# Shaping a minibinder against steroid delta-isomerase

Target, steroid delta-isomerase from Betaproteobacteria: MENSFKIDALRGAIETLQLKYETISIATIDELVALYAMDASFKDPFNRVVGRDEIKKIFIKMFEQVDYPRFIVRQALQKDHSACLLWEFHFQFKRWDTTKKCVTGVSWLQFNEDCLVSSHTDYWDPAEGIYEHLPLIGSLMKGLKKLA

Starting binder, 92 residues: SDDDSGVTDEEVREMRKLLEKEKKLYEEDVKLYFRMAAAGGDNEELKKQLEEALKLMDAAVDAAVQAYRKNGMSPEEALEIFRALMRSMPSN

The two are predicted to dock like this:
């Protein structure tokens, strides 16, 4: 009974988190952050923080750094008190390279007894979409030579 | 010093200030791009490429300032030259 009750409640929490990911905006960040425990840990390639307020800062910074951020969750898997969200993150840089970008990653999540996220770790694949398309410094040098 | 173009030394100094401000906006995107490419890791080749890109962005300010002084163009035309240089950096 207890396991069955928790499984159903946790599935609902995962579905809600997925929806808040996919509908993230400046106006809804507080609703997303409310799905985290007050002392939740959050780690990604750039950050390791603890606390709901620190996690909120990470999401706000994302909106400050890029345009049109949008998550698409391709798969959500649950096992016990854990979940794995496979997502695409779509965005554009603000000025330098405004072509549409897509980064694929995974969120590994642990939930506490209140079905709040207690641990969140993002794993990101940089090589497939970003590393291979680094700036062509030679193009900038050619432009500089034309001005000289 | 630049009477041939009609642009004064004071106008050149103001143009450089505008270009430096504009450069900072592009630097934020370029730094973010390299951070994402490295995925938070430590990659010496990416660090070297970032440093070279930033150095060339500094040189782009110098080049746009020189074009402004030499050709007597408007500040907006000089800004657009700089923006075109910045847009030339991304890969295909």
């Amino acid at each position: 009974m207890e396991n069955s009750f928790k499984i159903d409640a946790l599935r609902g929490a995962i579905e809600t988190l997925q929806l808040k990911y996919e509908t993230i905006s400046i106006a809804t960040i507080d609703e997303l952050v409310a799905l985290y425990a007050m002392d939740a840990s959050f780690k990604d390639p750039f950050n390791r923080v603890v606390g709901r307020d620190e996690i909120k800062k990470i999401f706000i910074k994302m909106f400050e750094q890029v345009d049109y951020p949008r998550f698409i969750v391709r798969q959500a898997l649950q096992k016990d008190h854990s979940a794995c969200l496979l997502w695409e993150f779509h965005f554009q840089f603000k000025r330098w390279d405004t072509t549409k970008k897509c980064v694929t990653g995974v969120s590994w999540l642990q939930f506490n007894e209140d079905c709040l996220v207690s641990s969140h770790t993002d794993y990101w694949d940089p090589a497939e979409g970003i590393y291979e398309h680094l700036p062509l410094i030679g193009s900038l040098m050619k432009g500089l030579k034309k001005l000289a | 010093s630049d009477d041939d173009s009609g642009v004064t030394d004071e106008e050149v100094r103001e143009m450089r200030k505008l270009l430096e401000k504009e450069k900072k906006l592009y630097e934020e995107d370029v730094k973010l791009y390299f951070r994402m490419a490295a995925a938070g890791g430590d990659n010496e080749e990416l660090k070297k490429q970032l440093e070279e890109a930033l150095k060339l962005m500094d040189a782009a300010v110098d080049a746009a300032v020189q074009a402004y002084r030499k050709n007597g163009m408007s500040p907006e035309e000089a800004l657009e030259i700089f923006r075109a240089l910045m847009r030339s950096m991304p890969s295909n």

The site was largely hydrophobic. Binder helix 1 lay against a target loop carrying Phe93, Lys94, Arg95 and Trp96, and reached the target stretch from Pro126 to Pro135. Helices 2 and 3 met the target's helical surface from Ile137 to Leu147.

All structures and outcomes here were computed, not measured. Each step made two replacements in the parent sequence, the best design up to that point.

## Helix 1 and the target loops

Step 1 changed binder Leu32 to Lys and Phe34 to His, and was predicted to diminish binding greatly. Leu32 had touched target Gln65 and Phe93, and Phe34 had covered target Leu134 and Pro135. The variant could not be placed reliably, but polar groups probably suited these mostly greasy patches poorly.

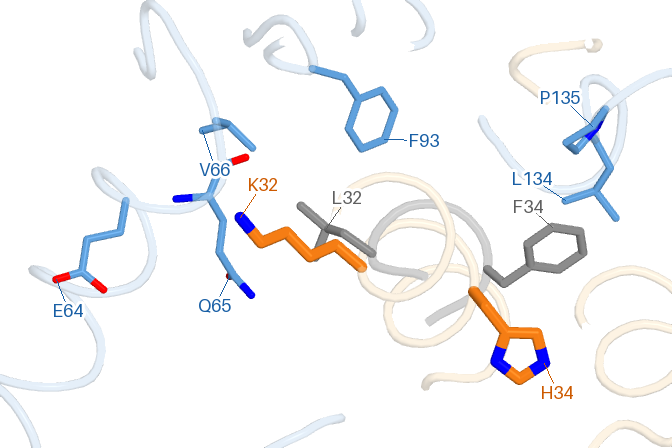
Leu32 to Lys and Phe34 to His, overlaid on the parent pose near target Phe93 and Leu134, with old side chains gray, new ones orange and target residues blue. In every panel, a dashed line is a polar contact in that particular model; the text follows the consensus of the predictions, so the two can differ.

In step 2, Tyr33 to His with Ser91 to Trp diminished predicted binding. Tyr33 had nestled among target Phe93, Trp96 and Leu134, hydrogen bonding to the target backbone at Ile130 and His133. Ser91, in the binder's tail, had touched target Leu136. With no dependable pose, the cause remained unclear.

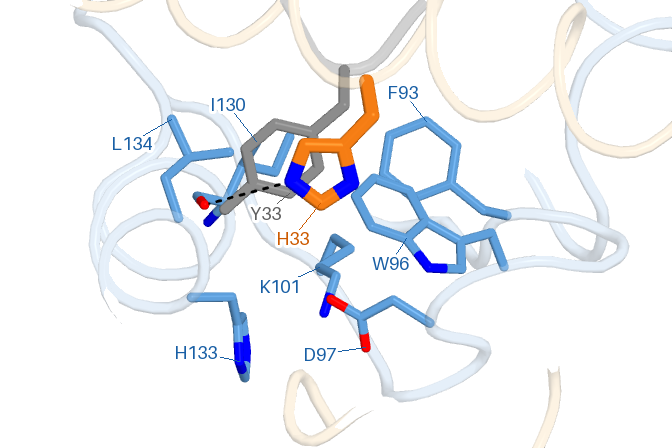
Tyr33 to His among target Phe93, Trp96, Ile130 and His133.

Step 3, Asp29 to Ile with Pro90 to Val, was predicted to diminish binding sharply. Asp29 had hydrogen bonded to the target backbone at Lys94, Arg95 and Trp96, which an isoleucine side chain cannot do. Pro90 had rested against target Trp96 and Asp97. The new contacts were uncertain.

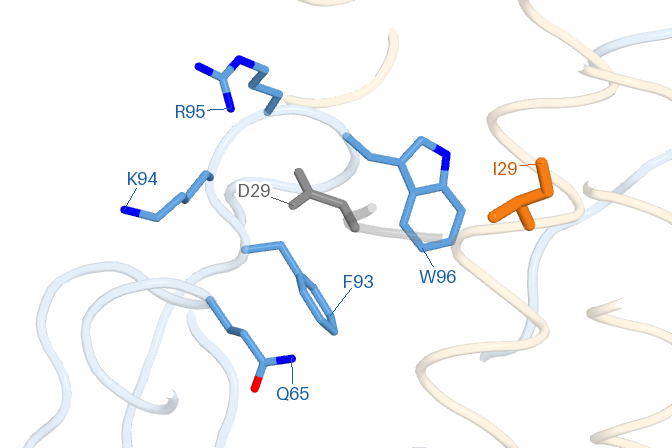
Asp29 to Ile, overlaid on the parent pose beside target Lys94, Arg95 and Trp96.

## Helices 1 and 3 and the tail

Leu25 to Ile and Leu85 to Ile, in step 4, left predicted binding about the same and were not kept. Ile25 still met target Arg95. On helix 3, Ile85 retained target Gly143, Leu144 and Leu147 but lost Leu140, while binder Arg83 came near the like-charged target Arg95. Both positions seemed to tolerate altered branching.

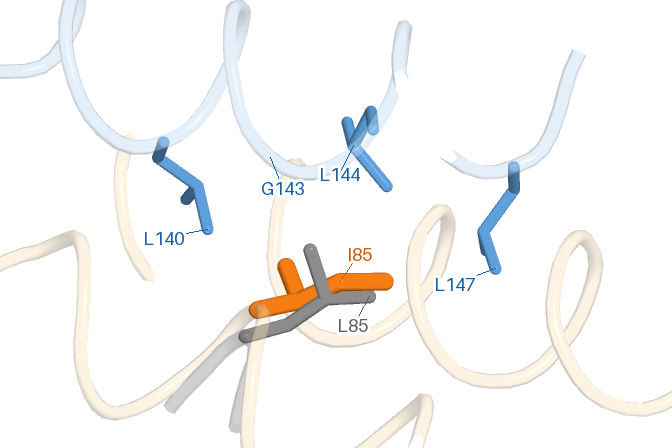
Leu85 to Ile facing target Leu140, Gly143, Leu144 and Leu147.

Step 5 combined Tyr33 to Val with Pro90 to Arg. It was predicted to boost binding greatly and became the parent sequence. Val33 gave up the tyrosine's hydrogen bonds but still touched target Phe93, Ile130, His133 and Leu134, and Arg90 kept the proline's partners. Binder Met36 shifted from target Phe91 and Trp124 to Pro126, gaining a backbone hydrogen bond with target Ala127. A compact apolar residue at 33 may have let the helix settle better, though neither replacement was tested alone.

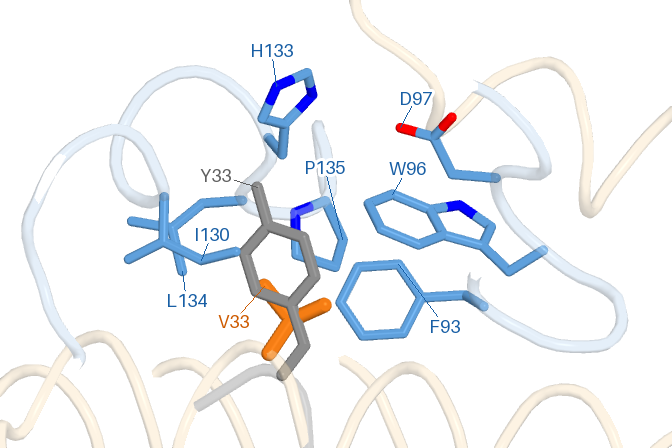
Tyr33 to Val among target Phe93, Ile130, His133 and Leu134.

Asp29 to Glu and Gly40 to Ile followed in step 6, strongly diminishing predicted binding. Glu29 kept the backbone hydrogen bonds, and Ile40, in a binder loop, reached target Asp125. However, binder Glu22 lost its salt bridge to target Arg95, and binder Leu46 left target Leu134. The longer acid or a less flexible loop might have displaced them.

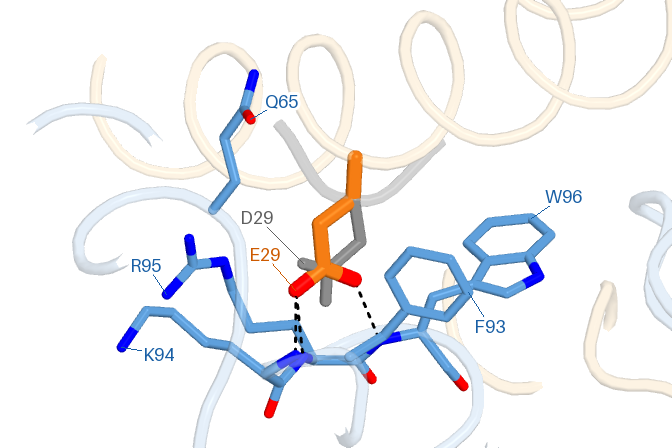
Asp29 to Glu beside target Phe93, Lys94, Arg95 and Trp96.

Step 7 paired Glu22 to Phe with Asp29 to His, and computed binding diminished steeply. No trustworthy pose emerged. Phenylalanine could not have kept the salt bridge to target Arg95, and histidine was probably a poor substitute for a carboxylate against the target backbone.

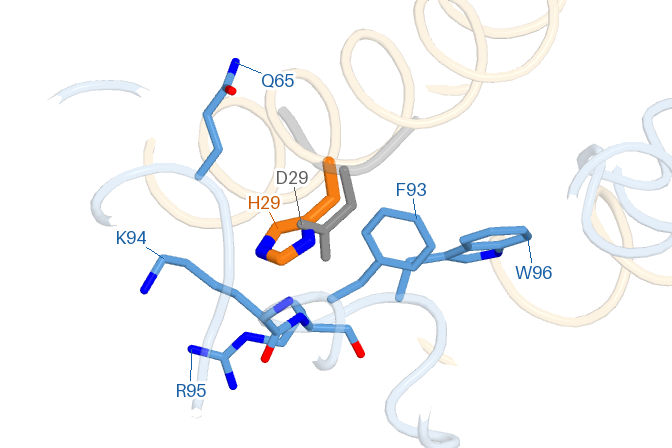
Asp29 to His, overlaid on the parent pose near target Lys94, Arg95 and Trp96.

With Leu32 to Phe and Met36 to Glu, step 8 was predicted to diminish binding greatly. Met36 had lain against target Phe93, Pro126 and Ile130, where burying a charge would likely be costly. A ring at 32 might also have crowded target Gln65 and Phe93, but the variant's placement was unresolved.

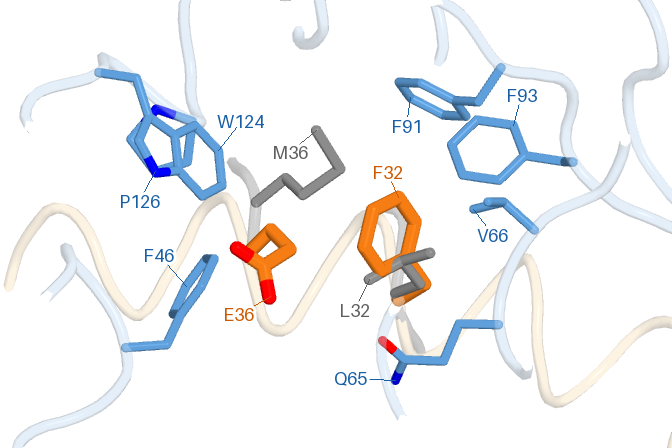
Met36 to Glu and Leu32 to Phe, overlaid on the parent pose near target Phe46, Phe93 and Pro126.

Step 9 introduced Asp29 to Gln and Met36 to Arg, again greatly diminishing predicted binding. The pose was unreliable. Plausibly, the apolar surroundings of 36 welcomed neither sign of charge, and a longer, neutral amide fitted the target loop less well than aspartate.

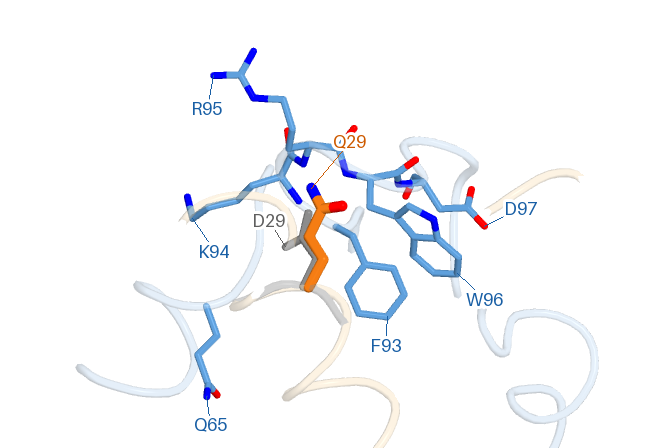
Asp29 to Gln, overlaid on the parent pose beside target Lys94, Arg95 and Trp96.

## Around target Trp96, Pro135 and Leu140

Val30 to Phe and Ala53 to Leu, in step 10, were predicted to boost binding, and both entered the parent sequence. Phe30 kept the valine's partners, target Trp96 and Pro135. On helix 2, Leu53 retained target Ile137 and also reached Pro135. Binder Ala37 gained target Leu134, although some contacts from binder Leu46 and helix 3 lapsed. Together, the larger side chains probably covered this apolar surface more fully.

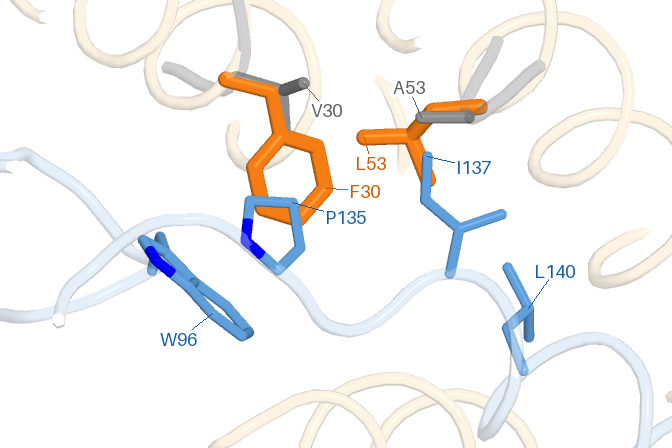
Val30 to Phe and Ala53 to Leu around target Trp96, Pro135 and Ile137.

Step 11 changed Glu22 to Ala and Ala60 to Pro, and modelled binding diminished sharply. Ala22 lost the salt bridge to target Arg95. Binder Asp29 took up that partner but lost its hydrogen bond to target Lys94. Pro60 touched target Leu140, which alanine had only grazed, yet proline may have distorted helix 2.

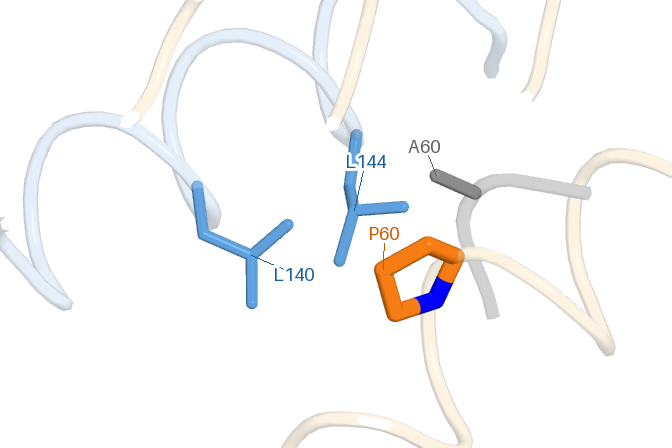
Ala60 to Pro near target Leu140 and Leu144.

In step 12, Phe30 to Ile with Ser88 to His was predicted to diminish binding greatly. Ile30 still met target Trp96 and Pro135, but His88 only brushed target Ser139, losing a backbone hydrogen bond. Binder Met89 also stopped packing against target Leu136. Either the missing ring or the loosened end of helix 3 could have been responsible.

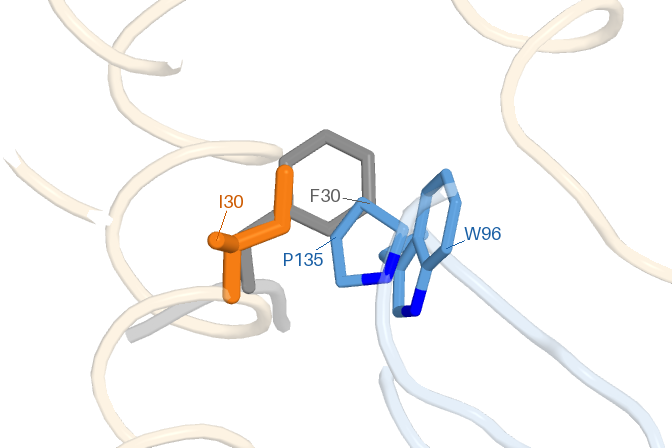
Phe30 to Ile beside target Trp96 and Pro135.

Step 13, Asp29 to Met with Leu56 to Phe, strongly diminished predicted binding. Met29 stayed against the target loop without hydrogen bonding to it, and binder Val33 lost target Ile130 and Leu134. Since Phe56 on helix 2 kept target Leu140, Met141 and Leu144, position 29 seemed the likelier cause.

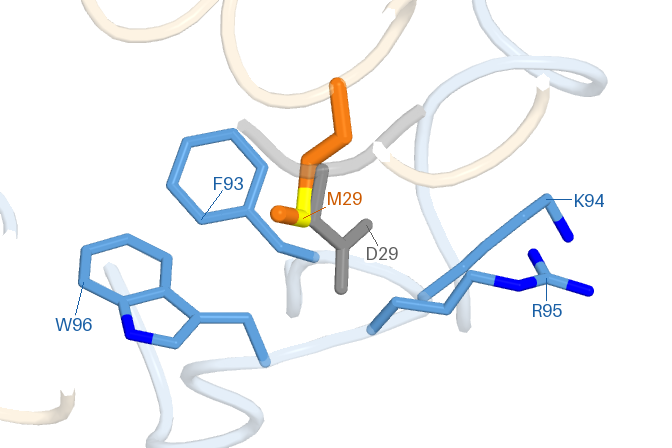
Asp29 to Met against target Phe93, Lys94, Arg95 and Trp96.

## The tail, helix 3 and the Trp96 loop

Ala39 to Gly and Arg90 to Pro made up step 14, which was predicted to diminish binding greatly. Position 39 remained at the fringe of target Pro126 and Ala127. Arg90 had by now been hydrogen bonding to the backbone of target Trp96, whereas Pro90 lay against target Leu136. Binder Asp29 and Val33 also shed contacts.

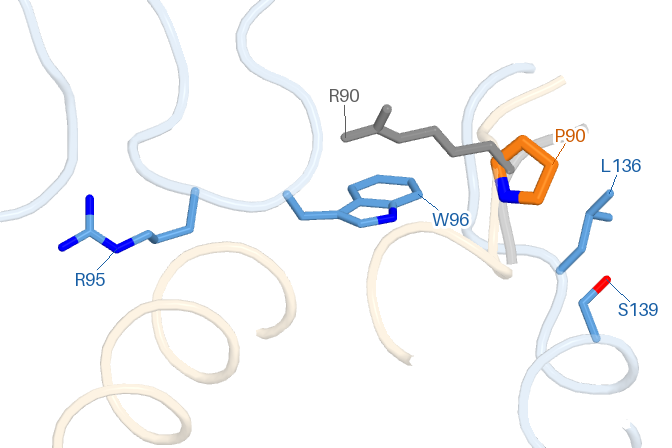
Arg90 to Pro near target Trp96 and Leu136.

Step 15 brought Leu85 to Trp and Ser88 to Asn, diminishing expected binding. Trp85 added target Leu144 to the leucine's partners, and Asn88 preserved the backbone hydrogen bond with target Ser139. Binder Val33 lost target Ile130, but otherwise the contacts offered little explanation.

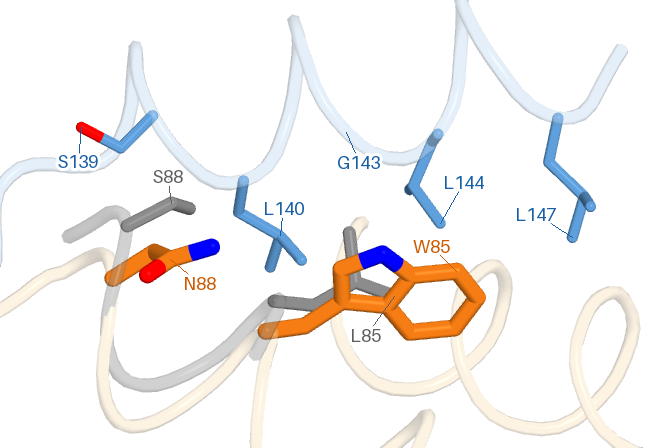
Leu85 to Trp and Ser88 to Asn along target Ser139, Leu140, Leu144 and Leu147.

When step 16 joined Arg35 to Lys with Arg90 to Pro, predicted binding diminished steeply. Lys35 kept target Phe46 but sat near the positive target Lys61. Pro90 again exchanged target Trp96 for Leu136. The repeated loss suggested that Arg90 mattered, though charge repulsion may have contributed here.

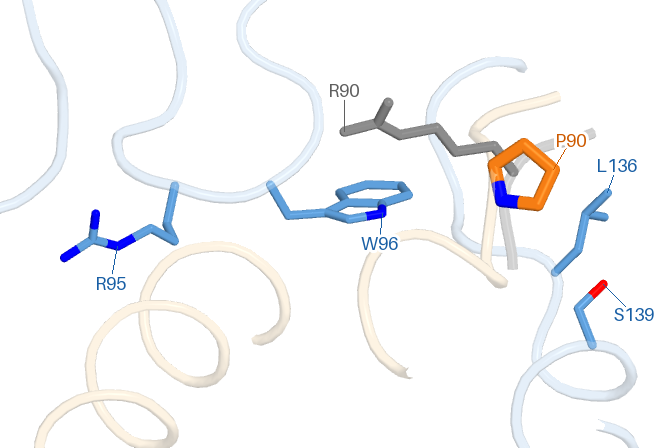
Arg90 to Pro with target Arg95, Trp96, Leu136 and Ser139.

Step 17, Asp29 to Glu with Phe30 to Met, was predicted to diminish binding greatly. Glu29 held the backbone hydrogen bonds, and Met30 kept target Trp96 and Pro135. As in step 6, however, binder Glu22 lost its salt bridge, and here binder Ala37 also lost its hydrogen bond with target Tyr131. Glutamate's extra length may have shifted helix 1.

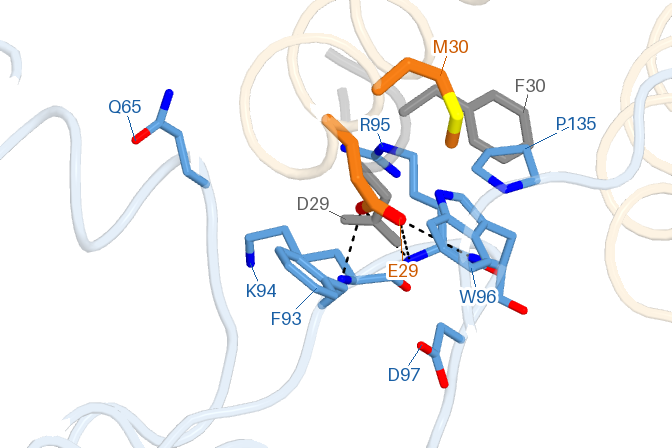
Asp29 to Glu and Phe30 to Met near target Arg95, Trp96 and Pro135.

## The whole interface

The best design came from step 10. It carried Val30 to Phe, Tyr33 to Val, Ala53 to Leu and Pro90 to Arg, which together were predicted to boost binding greatly over the start.

Final sequence: SDDDSGVTDEEVREMRKLLEKEKKLYEEDFKLVFRMAAAGGDNEELKKQLEELLKLMDAAVDAAVQAYRKNGMSPEEALEIFRALMRSMRSN

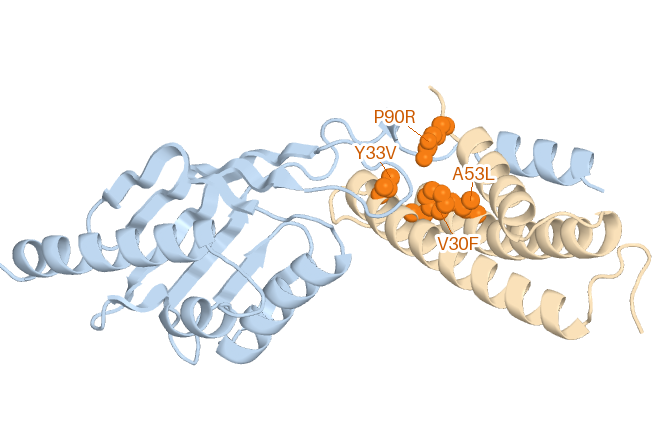
The final complex, with the target pale blue, the binder pale orange and side chains differing from the start as orange spheres.

The predictions favored a hydrophobic face with a few precisely placed polar groups. On the binder, these were a short acid at 29 for the target backbone from Lys94 to Trp96, Glu22 opposite target Arg95, and Arg90 against target Trp96. The preferred apolar face combined compact Val33 with Phe30, Leu32, Phe34 and Met36. Binder Leu53, Leu56, Met89 and leucine or isoleucine at 85 covered the target from Pro135 to Leu147.

Because replacements came in pairs, each individual preference remained an inference. With that caution, the predictions argued against replacing Asp29 even with glutamate, putting charge at 32 or 36, removing the acid at 22 or the ring at 30, and placing proline at 60 or 90.